Student: The target is a putative transcriptional regulator from Gammaproteobacteria: MDLGQRVARVKQQNIALKPKEFQLLLLLVQNQGRVFHRDELLNKIWGYEAFPSTRTVDNHILHLRQKLPSLNIETHRGVGYRLREEQK

The starting nanobody, numbered sequentially along its chain, is: QVQLQESGGGLVQAGGSLRLSCAASGNIGSILIMGWYRQAPGKERELVAGILNGGSTEYADSVKGRFTISRDNAKNTVYLQMNSLKPEDTAVYYCAVLVIRSGGRRLYYLYWGQGTQVTVSS

Here is the predicted structure of the unmutated complex.
Amino acid sequence: MDLGQRVARVKQQNIALKPKEFQLLLLLVQNQGRVFHRDELLNKIWGYEAFPSTRTVDNHILHLRQKLPSLNIETHRGVGYRLREEQK
Amino acid sequence: QVQLQESGGGLVQAGGSLRLSCAASGNIGSILIMGWYRQAPGKERELVAGILNGGSTEYADSVKGRFTISRDNAKNTVYLQMNSLKPEDTAVYYCAVLVIRSGGRRLYYLYWGQGTQVTVSS
């Protein structure tokens, strides 16, 4: 009987993040509370070799917010994003 | 409150191996992400590896192929197997966990361990 697994599945939700979404989240965690400029995020996660636009960063943030509702990722207009330092 | 207990650091010769462990205890709730970060003297903290509750992993480029992250959800423990160690891997290694709590609404909390020293001599 795998009753323990069923209980664990009810309490846990598996979150499927694409590789770049997970890499982005892990970077925001690295320096919680720091505002990362969008160009900085682009360089650190994608590098400049493919030259994806900063829209790619914005789309990944959107997907993180959709997949992890209430995670406190702040938009700093004209600058970038931060994972809030405050705990809720 | 969540508490993180790191272990497994130490001094090792280049080419050697170490295995780090980090056990989470307390009012854990559900752990979404467990990860390892490191900070060398005078440098910024950097990602080493992260693992989702479903098992998907991500690694820093500098450690791919040498380090393996794994987790034991029943023990709320994350491991970092570090092989082919280089002097450049010398740093304090920090465990991090992102937990989910449901106290009426779903909230996310990030916790950090105290760090464990890894020193790789040439």
């Amino acid at each position: 009987m795998d009753l323990g697994q069923r209980v664990a599945r009810v309490k846990q939700q598996n979150i499927a993040l694409k590789p770049k979404e997970f890499q982005l989240l892990l970077l925001l965690v690295q320096n919680q509370g720091r505002v990362f400029h969008r160009d900085e995020l682009l360089n650190k996660i994608w590098g400049y070799e493919a030259f994806p636009s900063t829209r790619t960063v914005d789309n990944h943030i959107l997907h993180l917010r959709q997949k992890l509702p209430s995670l406190n990722i702040e938009t700093h207009r004209g600058v970038g994003y931060r994972l809030r330092e405050e705990q809720k | 409150q969540v508490q993180l207990q790191e272990s497994g650091g130490g001094l090792v010769q280049a080419g050697g191996s170490l295995r780090l462990s980090c056990a989470a205890s307390g009012n854990i709730g559900s752990i979404l992400i467990m990860g390892w970060y490191r900070q060398a003297p005078g440098k910024e903290r950097e990602l080493v590896a992260g693992i989702l509750n479903g098992g998907s992993t991500e690694y820093a480029d500098s450690v791919k192929g040498r380090f393996t992250i794994s987790r034991d959800n029943a023990k709320n423990t994350v491991y970092l197997q570090m092989n082919s160690l280089k002097p450049e891997d010398t740093a304090v290694y920090y465990c991090a966990v992102l937990v989910i709590r449901s106290g009426g609404r779903r909230l996310y909390y990030l916790y950090w361990g105290q760090g464990t020293q890894v020193t790789v001599s040439s």

Tutor: Every structure and outcome here is a computed prediction, not a laboratory measurement.

Student: Does the L52F mutant outperform the starting design at binding?

Tutor: No, it is predicted to underperform, so the start remains our reference. The binder's Leu52, in CDR2, rests against the target's Leu17 and Phe22. With phenylalanine there is no reliable pose, perhaps because a rigid ring fits this hydrophobic patch poorly.

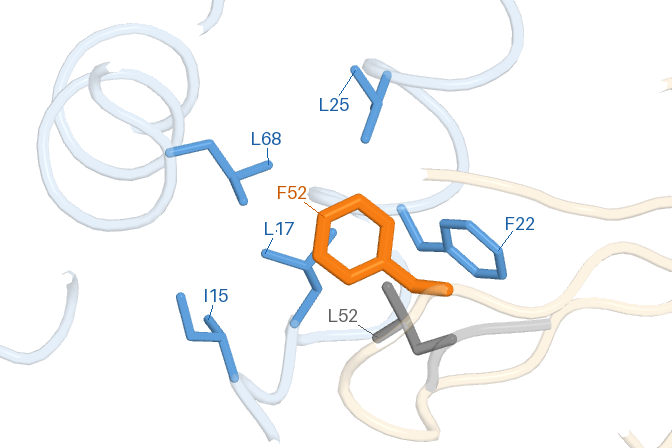
L52F near target Leu17 and Phe22, with the old side chain gray, the new one orange and target residues blue. Only one of the repeated predictions is pictured each time, with dashes for its possible hydrogen bonds; the discussion ignores those that don't recur across predictions.

Student: Would L32W/R106S bind better or worse than the reference?

Tutor: Far worse, by prediction. Leu32 in CDR1 lies against target Ile15 and Leu68, while Arg106 in CDR3 only grazes the target. The mutant cannot be placed with confidence. Tryptophan may crowd the leucine's site, but the two effects are not separated.

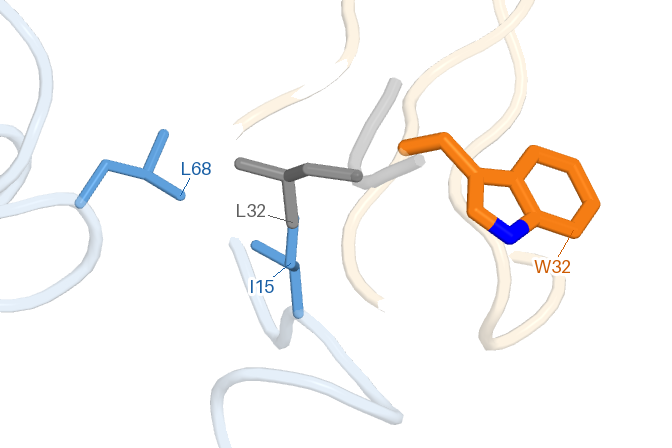
L32W beside target Ile15 and Leu68.

Student: Gain, loss or no change from N53E?

Tutor: A large predicted loss. Asn53 in CDR2 hydrogen-bonds to the backbone of target Gln13 and touches target Asn14. The mutant's pose is uncertain, but glutamate lacks the amide's hydrogen-bond donor, which plausibly matters here.

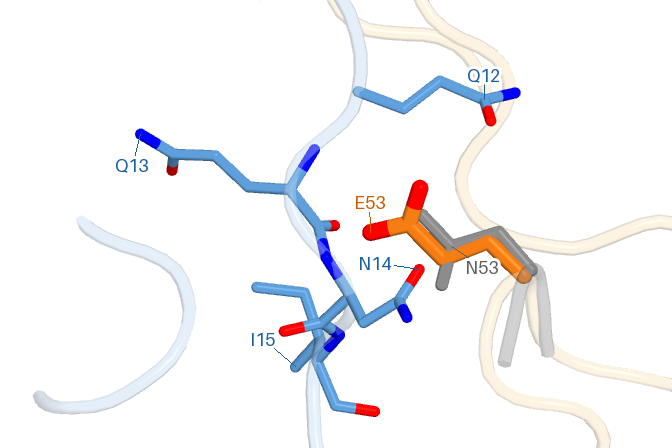
N53E overlaid on the earlier pose, near target Gln13 and Asn14.

Student: Can I order E58F without worrying about losing binding?

Tutor: No, predicted binding drops sharply. Glu58 in CDR2 contacts target Pro19, Phe22 and Gln23, hydrogen-bonding to the last. Phenylalanine cannot make that bond and adds bulk, which may be why no convincing pose emerges.

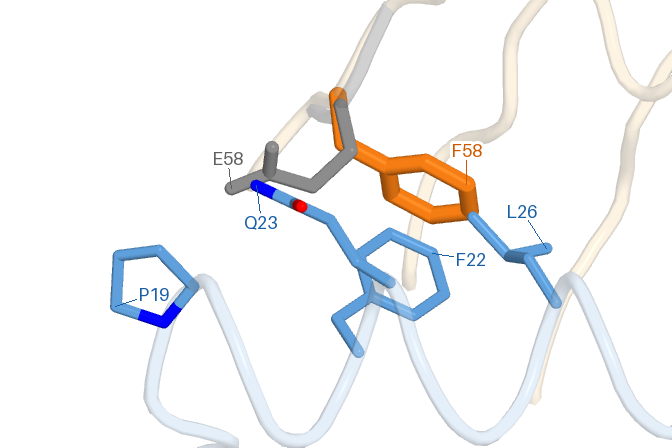
E58F overlaid on the earlier pose, near target Pro19, Phe22 and Gln23.

Student: Does L32V/T57A/E58D outperform the reference?

Tutor: No, it is predicted to underperform badly, with no dependable pose. All three side chains shorten. Valine may fall short of target Ile15 and Leu68, and aspartate of target Gln23, while Thr57 in CDR2 has only a glancing contact with target Phe22 to lose. The blame cannot be divided.

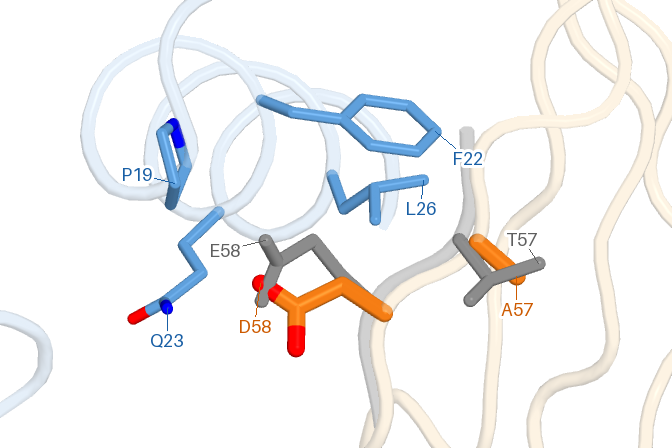
E58D and T57A overlaid on the earlier pose, near target Phe22 and Gln23.

Student: Would I31V/L52F bind better or worse?

Tutor: Much worse, the prediction says, and its placement is unclear. It repeats the unfavorable phenylalanine facing target Leu17 and Phe22. Ile31 in CDR1 merely brushes target Gln12, so the contacts do not explain any extra cost from valine.

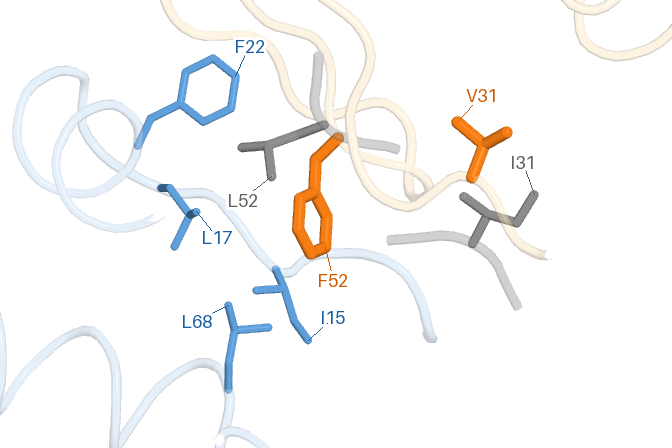
L52F and I31V with target Ile15, Leu17, Phe22 and Leu68.

Student: Gain, loss or no change from S30I/G54D/Y109L?

Tutor: A large predicted gain, and this becomes the reference. In CDR3, Tyr109 lies against target Gln87 and Lys88, whereas Leu109 meets target Glu86. Positions 30 in CDR1 and 54 in CDR2 only skim the target before and after. The binder's Glu58 adds contact with target Leu26, while its Glu44 loses a salt bridge to target Arg34. These changes neither explain so large a gain nor single out one substitution.

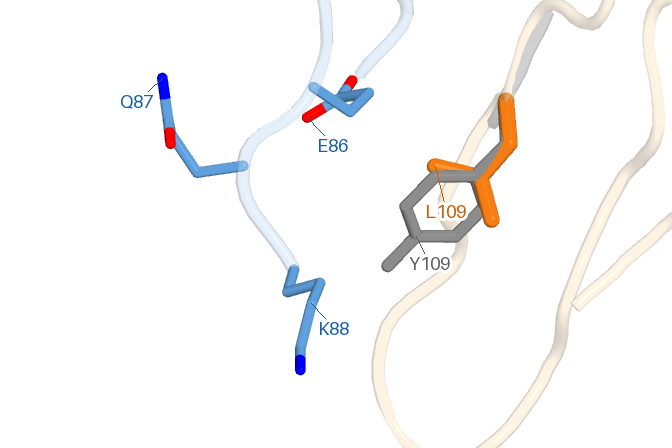
Y109L beside target Glu86, Gln87 and Lys88.

Student: Can I order L52G/I100V without risking binding?

Tutor: No, expect a steep drop. Gly52 gives up leucine's packing against target Leu17 and hardly reaches target Phe22, and the binder's Leu32 and Leu109 each lose a contact. Ile100 in CDR3 only grazes target Ile15, and valine has no lasting partner, so the emptied space at 52 is the likelier cause.

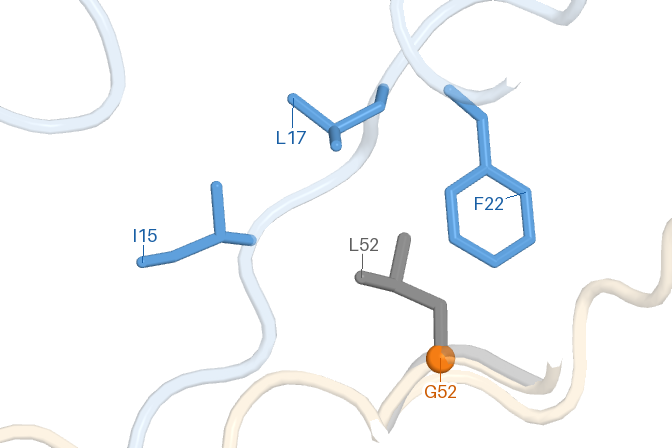
L52G near target Ile15, Leu17 and Phe22.

Student: Does Y108K/L109I outperform the reference?

Tutor: Yes, it is predicted to, and it becomes the new reference. Tyr108's packing along target Leu68 to Leu71 and its hydrogen bond to target Pro69 disappear, and Lys108 just brushes target Glu85. But the pose shifts: Ile109 makes a backbone-to-backbone hydrogen bond with target Glu85 and leans on target Gln87, which also bonds to the backbone of binder Gly104. Binder Asn53 gains a bond to the backbone of target Ile15. Pairing CDR3 with the target's tail may outweigh the lost aromatic contacts.

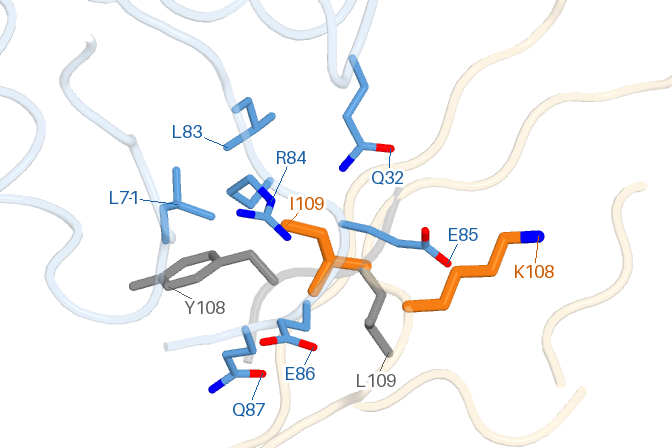
Y108K/L109I near target Glu85 and Gln87, with the old binder overlaid on the new pose.

Student: Would N53Q/L110K bind better or worse than that?

Tutor: Far worse in the prediction. Gln53 keeps the bond to target Gln13 but loses the one to target Ile15. Leu110 in CDR3 sits against target Val29 and Gln32, whereas lysine leaves them and only skims target Glu85. Three CDR3 backbone bonds to the tail also vanish. A charge probably suits this site poorly, though either substitution could contribute.

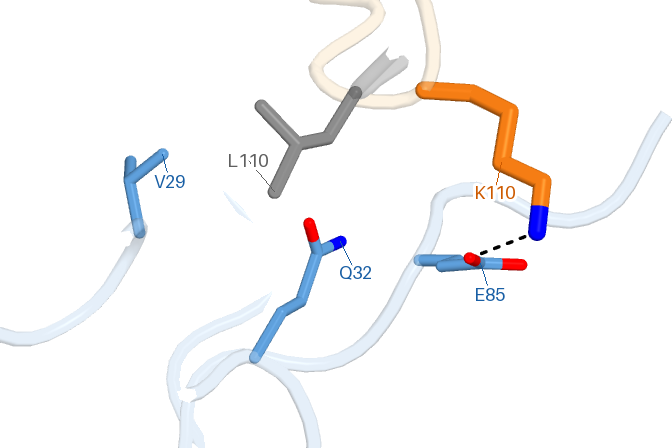
L110K with target Val29, Gln32 and Glu85.

Student: Gain, loss or no change from I30S?

Tutor: A predicted loss, so Ile30 stays. It has no persistent target contact in the reference, and serine lightly touches target Gln12 and Gln13. Yet despite some new contacts elsewhere, binder Asn53 loses its bond to target Ile15, and binder Gly104 and Arg106 lose theirs to target Gln87. Isoleucine seems to help indirectly.

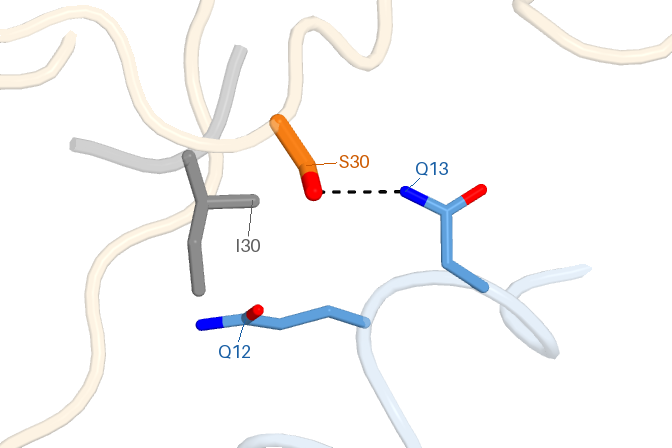
I30S beside target Gln12 and Gln13.

Student: Can I order I33G/S56A/I100F without worrying?

Tutor: No, predicted binding falls a long way, with no trustworthy pose. Ile33 in CDR1 covers target Phe22 and Leu25, which glycine cannot do. Ile100 touches target Gln87, where phenylalanine might crowd the tail, and Ser56 in CDR2 hardly reaches target Phe22. Losing Ile33 is a plausible cause, but it is not isolated.

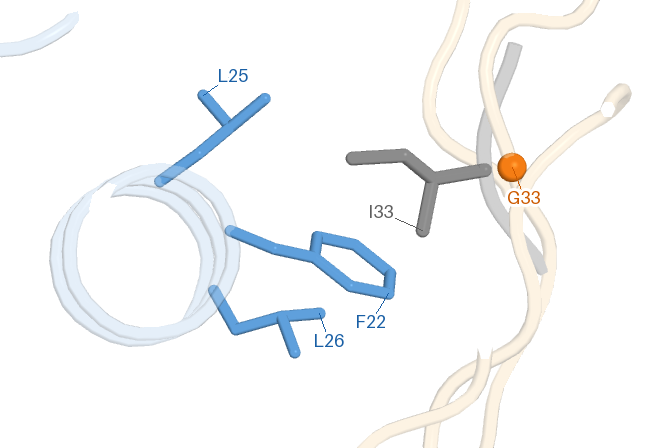
I33G overlaid on the earlier pose, near target Phe22, Leu25 and Leu26.

Student: Does G50N/I51P outperform the reference?

Tutor: No, it is predicted to do far worse and cannot be reliably placed. Both original CDR2 residues graze target Phe22, and Gly50 also grazes target Leu26. Asparagine may lack room, and proline, which removes a backbone hydrogen-bond donor, may distort the strand leading to binder Leu52.

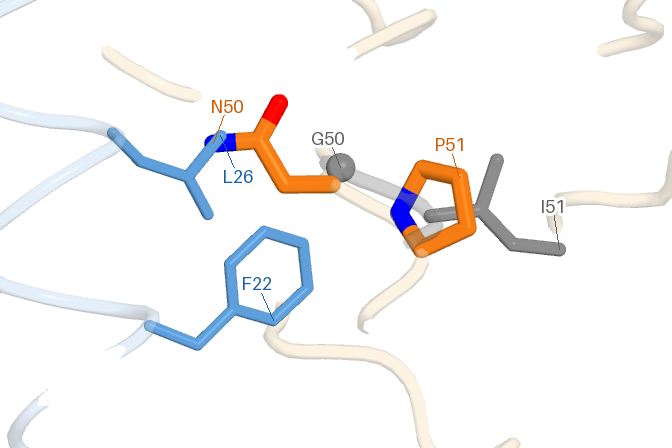
G50N/I51P overlaid on the earlier pose, near target Phe22 and Leu26.

Student: Would L110I bind better or worse?

Tutor: Better, by prediction, making it the reference. Isoleucine keeps leucine's contacts with target Val29 and Gln32 and adds target Leu83 and Glu85. Framework residues Arg45 and Trp112 gain hydrogen bonds to target Gln30 and Gln32, respectively, though binder Asn53 loses its bond to target Ile15. Branching nearer the backbone apparently fits better between the target's helix and tail.

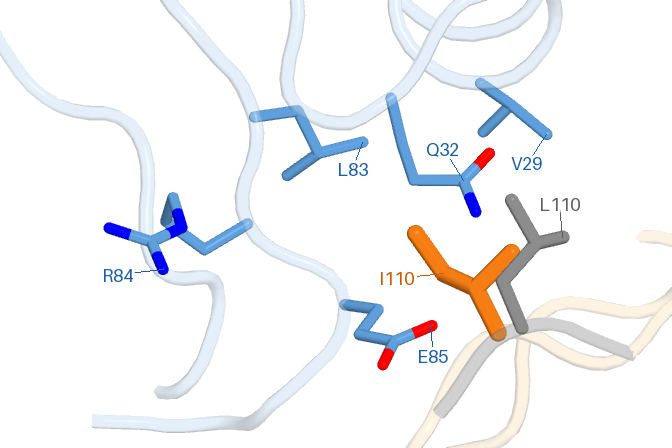
L110I among target Val29, Gln32, Leu83 and Glu85.

Student: Gain, loss or no change from I30H/T57F/L107N?

Tutor: A large predicted loss, with no credible pose. In the reference, Ile30 now touches target Gln12, Thr57 skims target Phe22, and Leu107 in CDR3 both lies against target Gln87 and pairs with its backbone. Making two hydrophobic side chains polar could hurt, as could the bulk at 57.

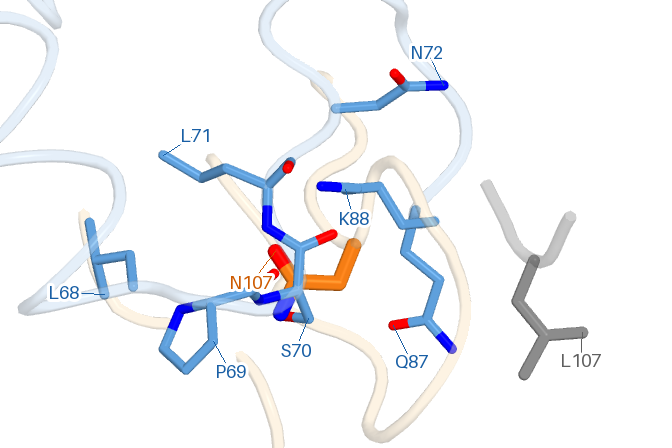
L107N overlaid on the earlier pose, with target Leu68 to Asn72, Gln87 and Lys88.

Student: Can I order S56W/R105D without losing binding?

Tutor: No, binding is expected to drop. Trp56 packs against target Pro19 and Phe22, improving on serine's faint contact, while Asp105 in CDR3 loses arginine's light touch on target Lys88. Binder Gly104 and Arg106 lose their bonds to target Gln87. Perhaps aspartate is unwelcome near the tail's glutamates, but tryptophan's own effect is unknown.

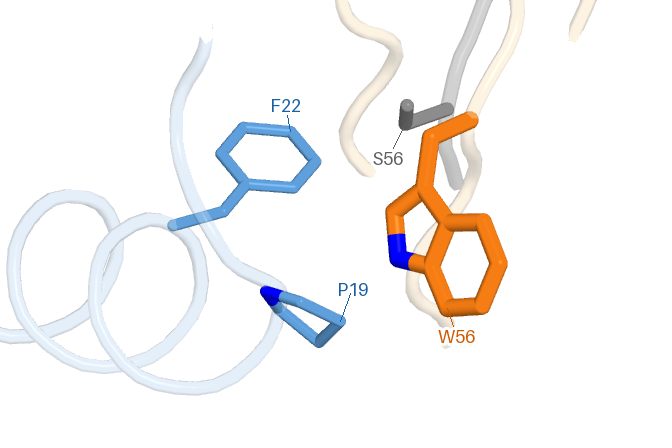
S56W beside target Pro19 and Phe22.

Student: Does I30Y outperform the reference?

Tutor: No, it underperforms in the prediction. Tyrosine trades isoleucine's contact with target Gln12 for packing against target Gln13 and a hydrogen bond to its backbone. Meanwhile, the same two CDR3 bonds to target Gln87 disappear, suggesting that a local gain can cost more elsewhere.

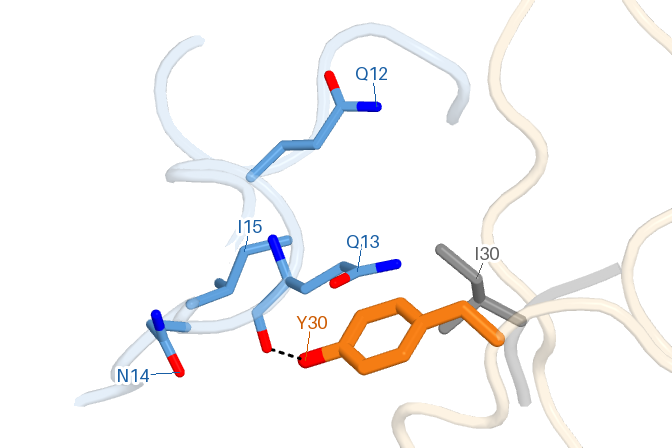
I30Y near target Gln12 and Gln13.

Student: Would L52W/R106Q/K108H bind better or worse?

Tutor: Far worse, as modelled, and no pose is convincing. In the reference, Arg106 pairs with the backbone of target Gln87, and Lys108 lies against target Glu85. Replacing them removes positive charge near an acidic stretch, while tryptophan may overfill Leu52's place on target Leu17 and Phe22. Any of these could contribute.

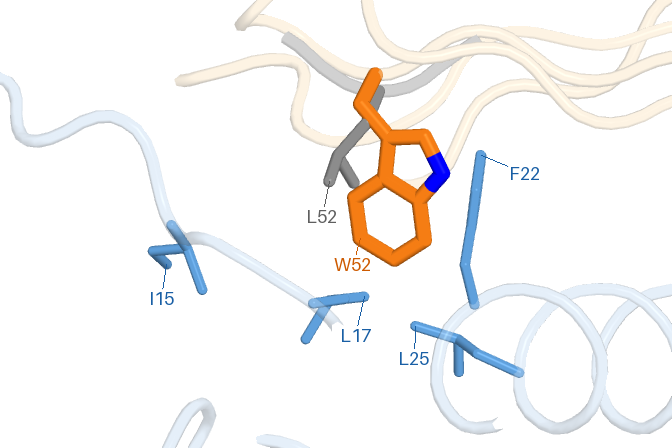
L52W overlaid on the earlier pose, near target Leu17 and Phe22.

Student: Gain, loss or no change from L52M?

Tutor: A predicted loss. Methionine still reaches target Leu17 and Phe22, but the pose shifts. Binder Ile109 replaces Leu98 against target Leu71, and binder Gly104 and Arg106 lose their bonds to target Gln87. Leucine's branched shape may help set the whole binder's orientation.

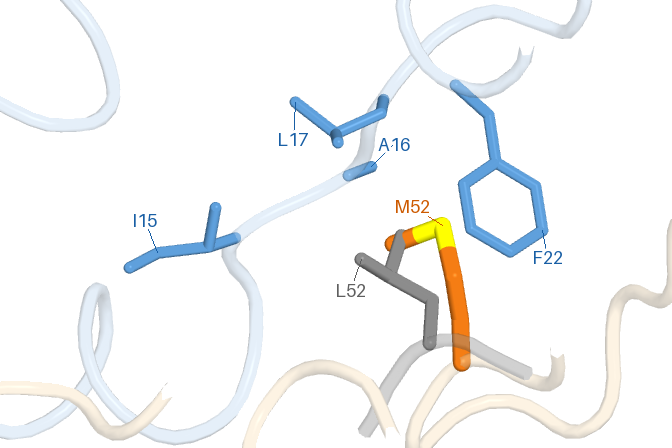
L52M beside target Leu17 and Phe22.

Student: Which design comes out best overall?

Tutor: The one carrying S30I/G54D/Y108K/Y109I/L110I, which has a confidently modelled interface and is predicted to bind far better than the start: QVQLQESGGGLVQAGGSLRLSCAASGNIGIILIMGWYRQAPGKERELVAGILNDGSTEYADSVKGRFTISRDNAKNTVYLQMNSLKPEDTAVYYCAVLVIRSGGRRLKIIYWGQGTQVTVSS

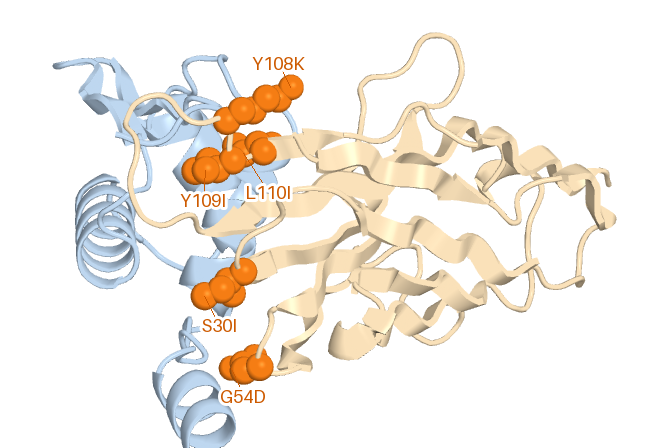
The final complex, with the target pale blue, the binder pale orange and side chains that differ from the start as orange spheres.

Student: So what does this target want from a binder?

Tutor: The predictions favor branched aliphatic side chains on its hydrophobic surface: Leu32 against target Ile15 and Leu68, Ile33 against target Phe22 and Leu25, Leu52 against target Leu17 and Phe22, and Ile110 between target Val29 and Leu83. At the edge, Ile30 beats serine and tyrosine.

They also favor Asn53 over glutamate, Glu58 bonding to target Gln23, and a CDR3 backbone paired with target Glu85 and Gln87, as seen with Lys108 and Ile109. Framework Tyr37, Arg45, Leu47 and Trp112 meet the target around Leu26 to Gln32, though no mutant probes them.

They argue against reshaping Leu52, putting phenylalanine at 58, or adding peripheral contacts at the expense of bonds to the tail. Resizing 32 or 33, a charge at 110 and proline at 51 also look unfavorable, although that evidence comes only from combined substitutions.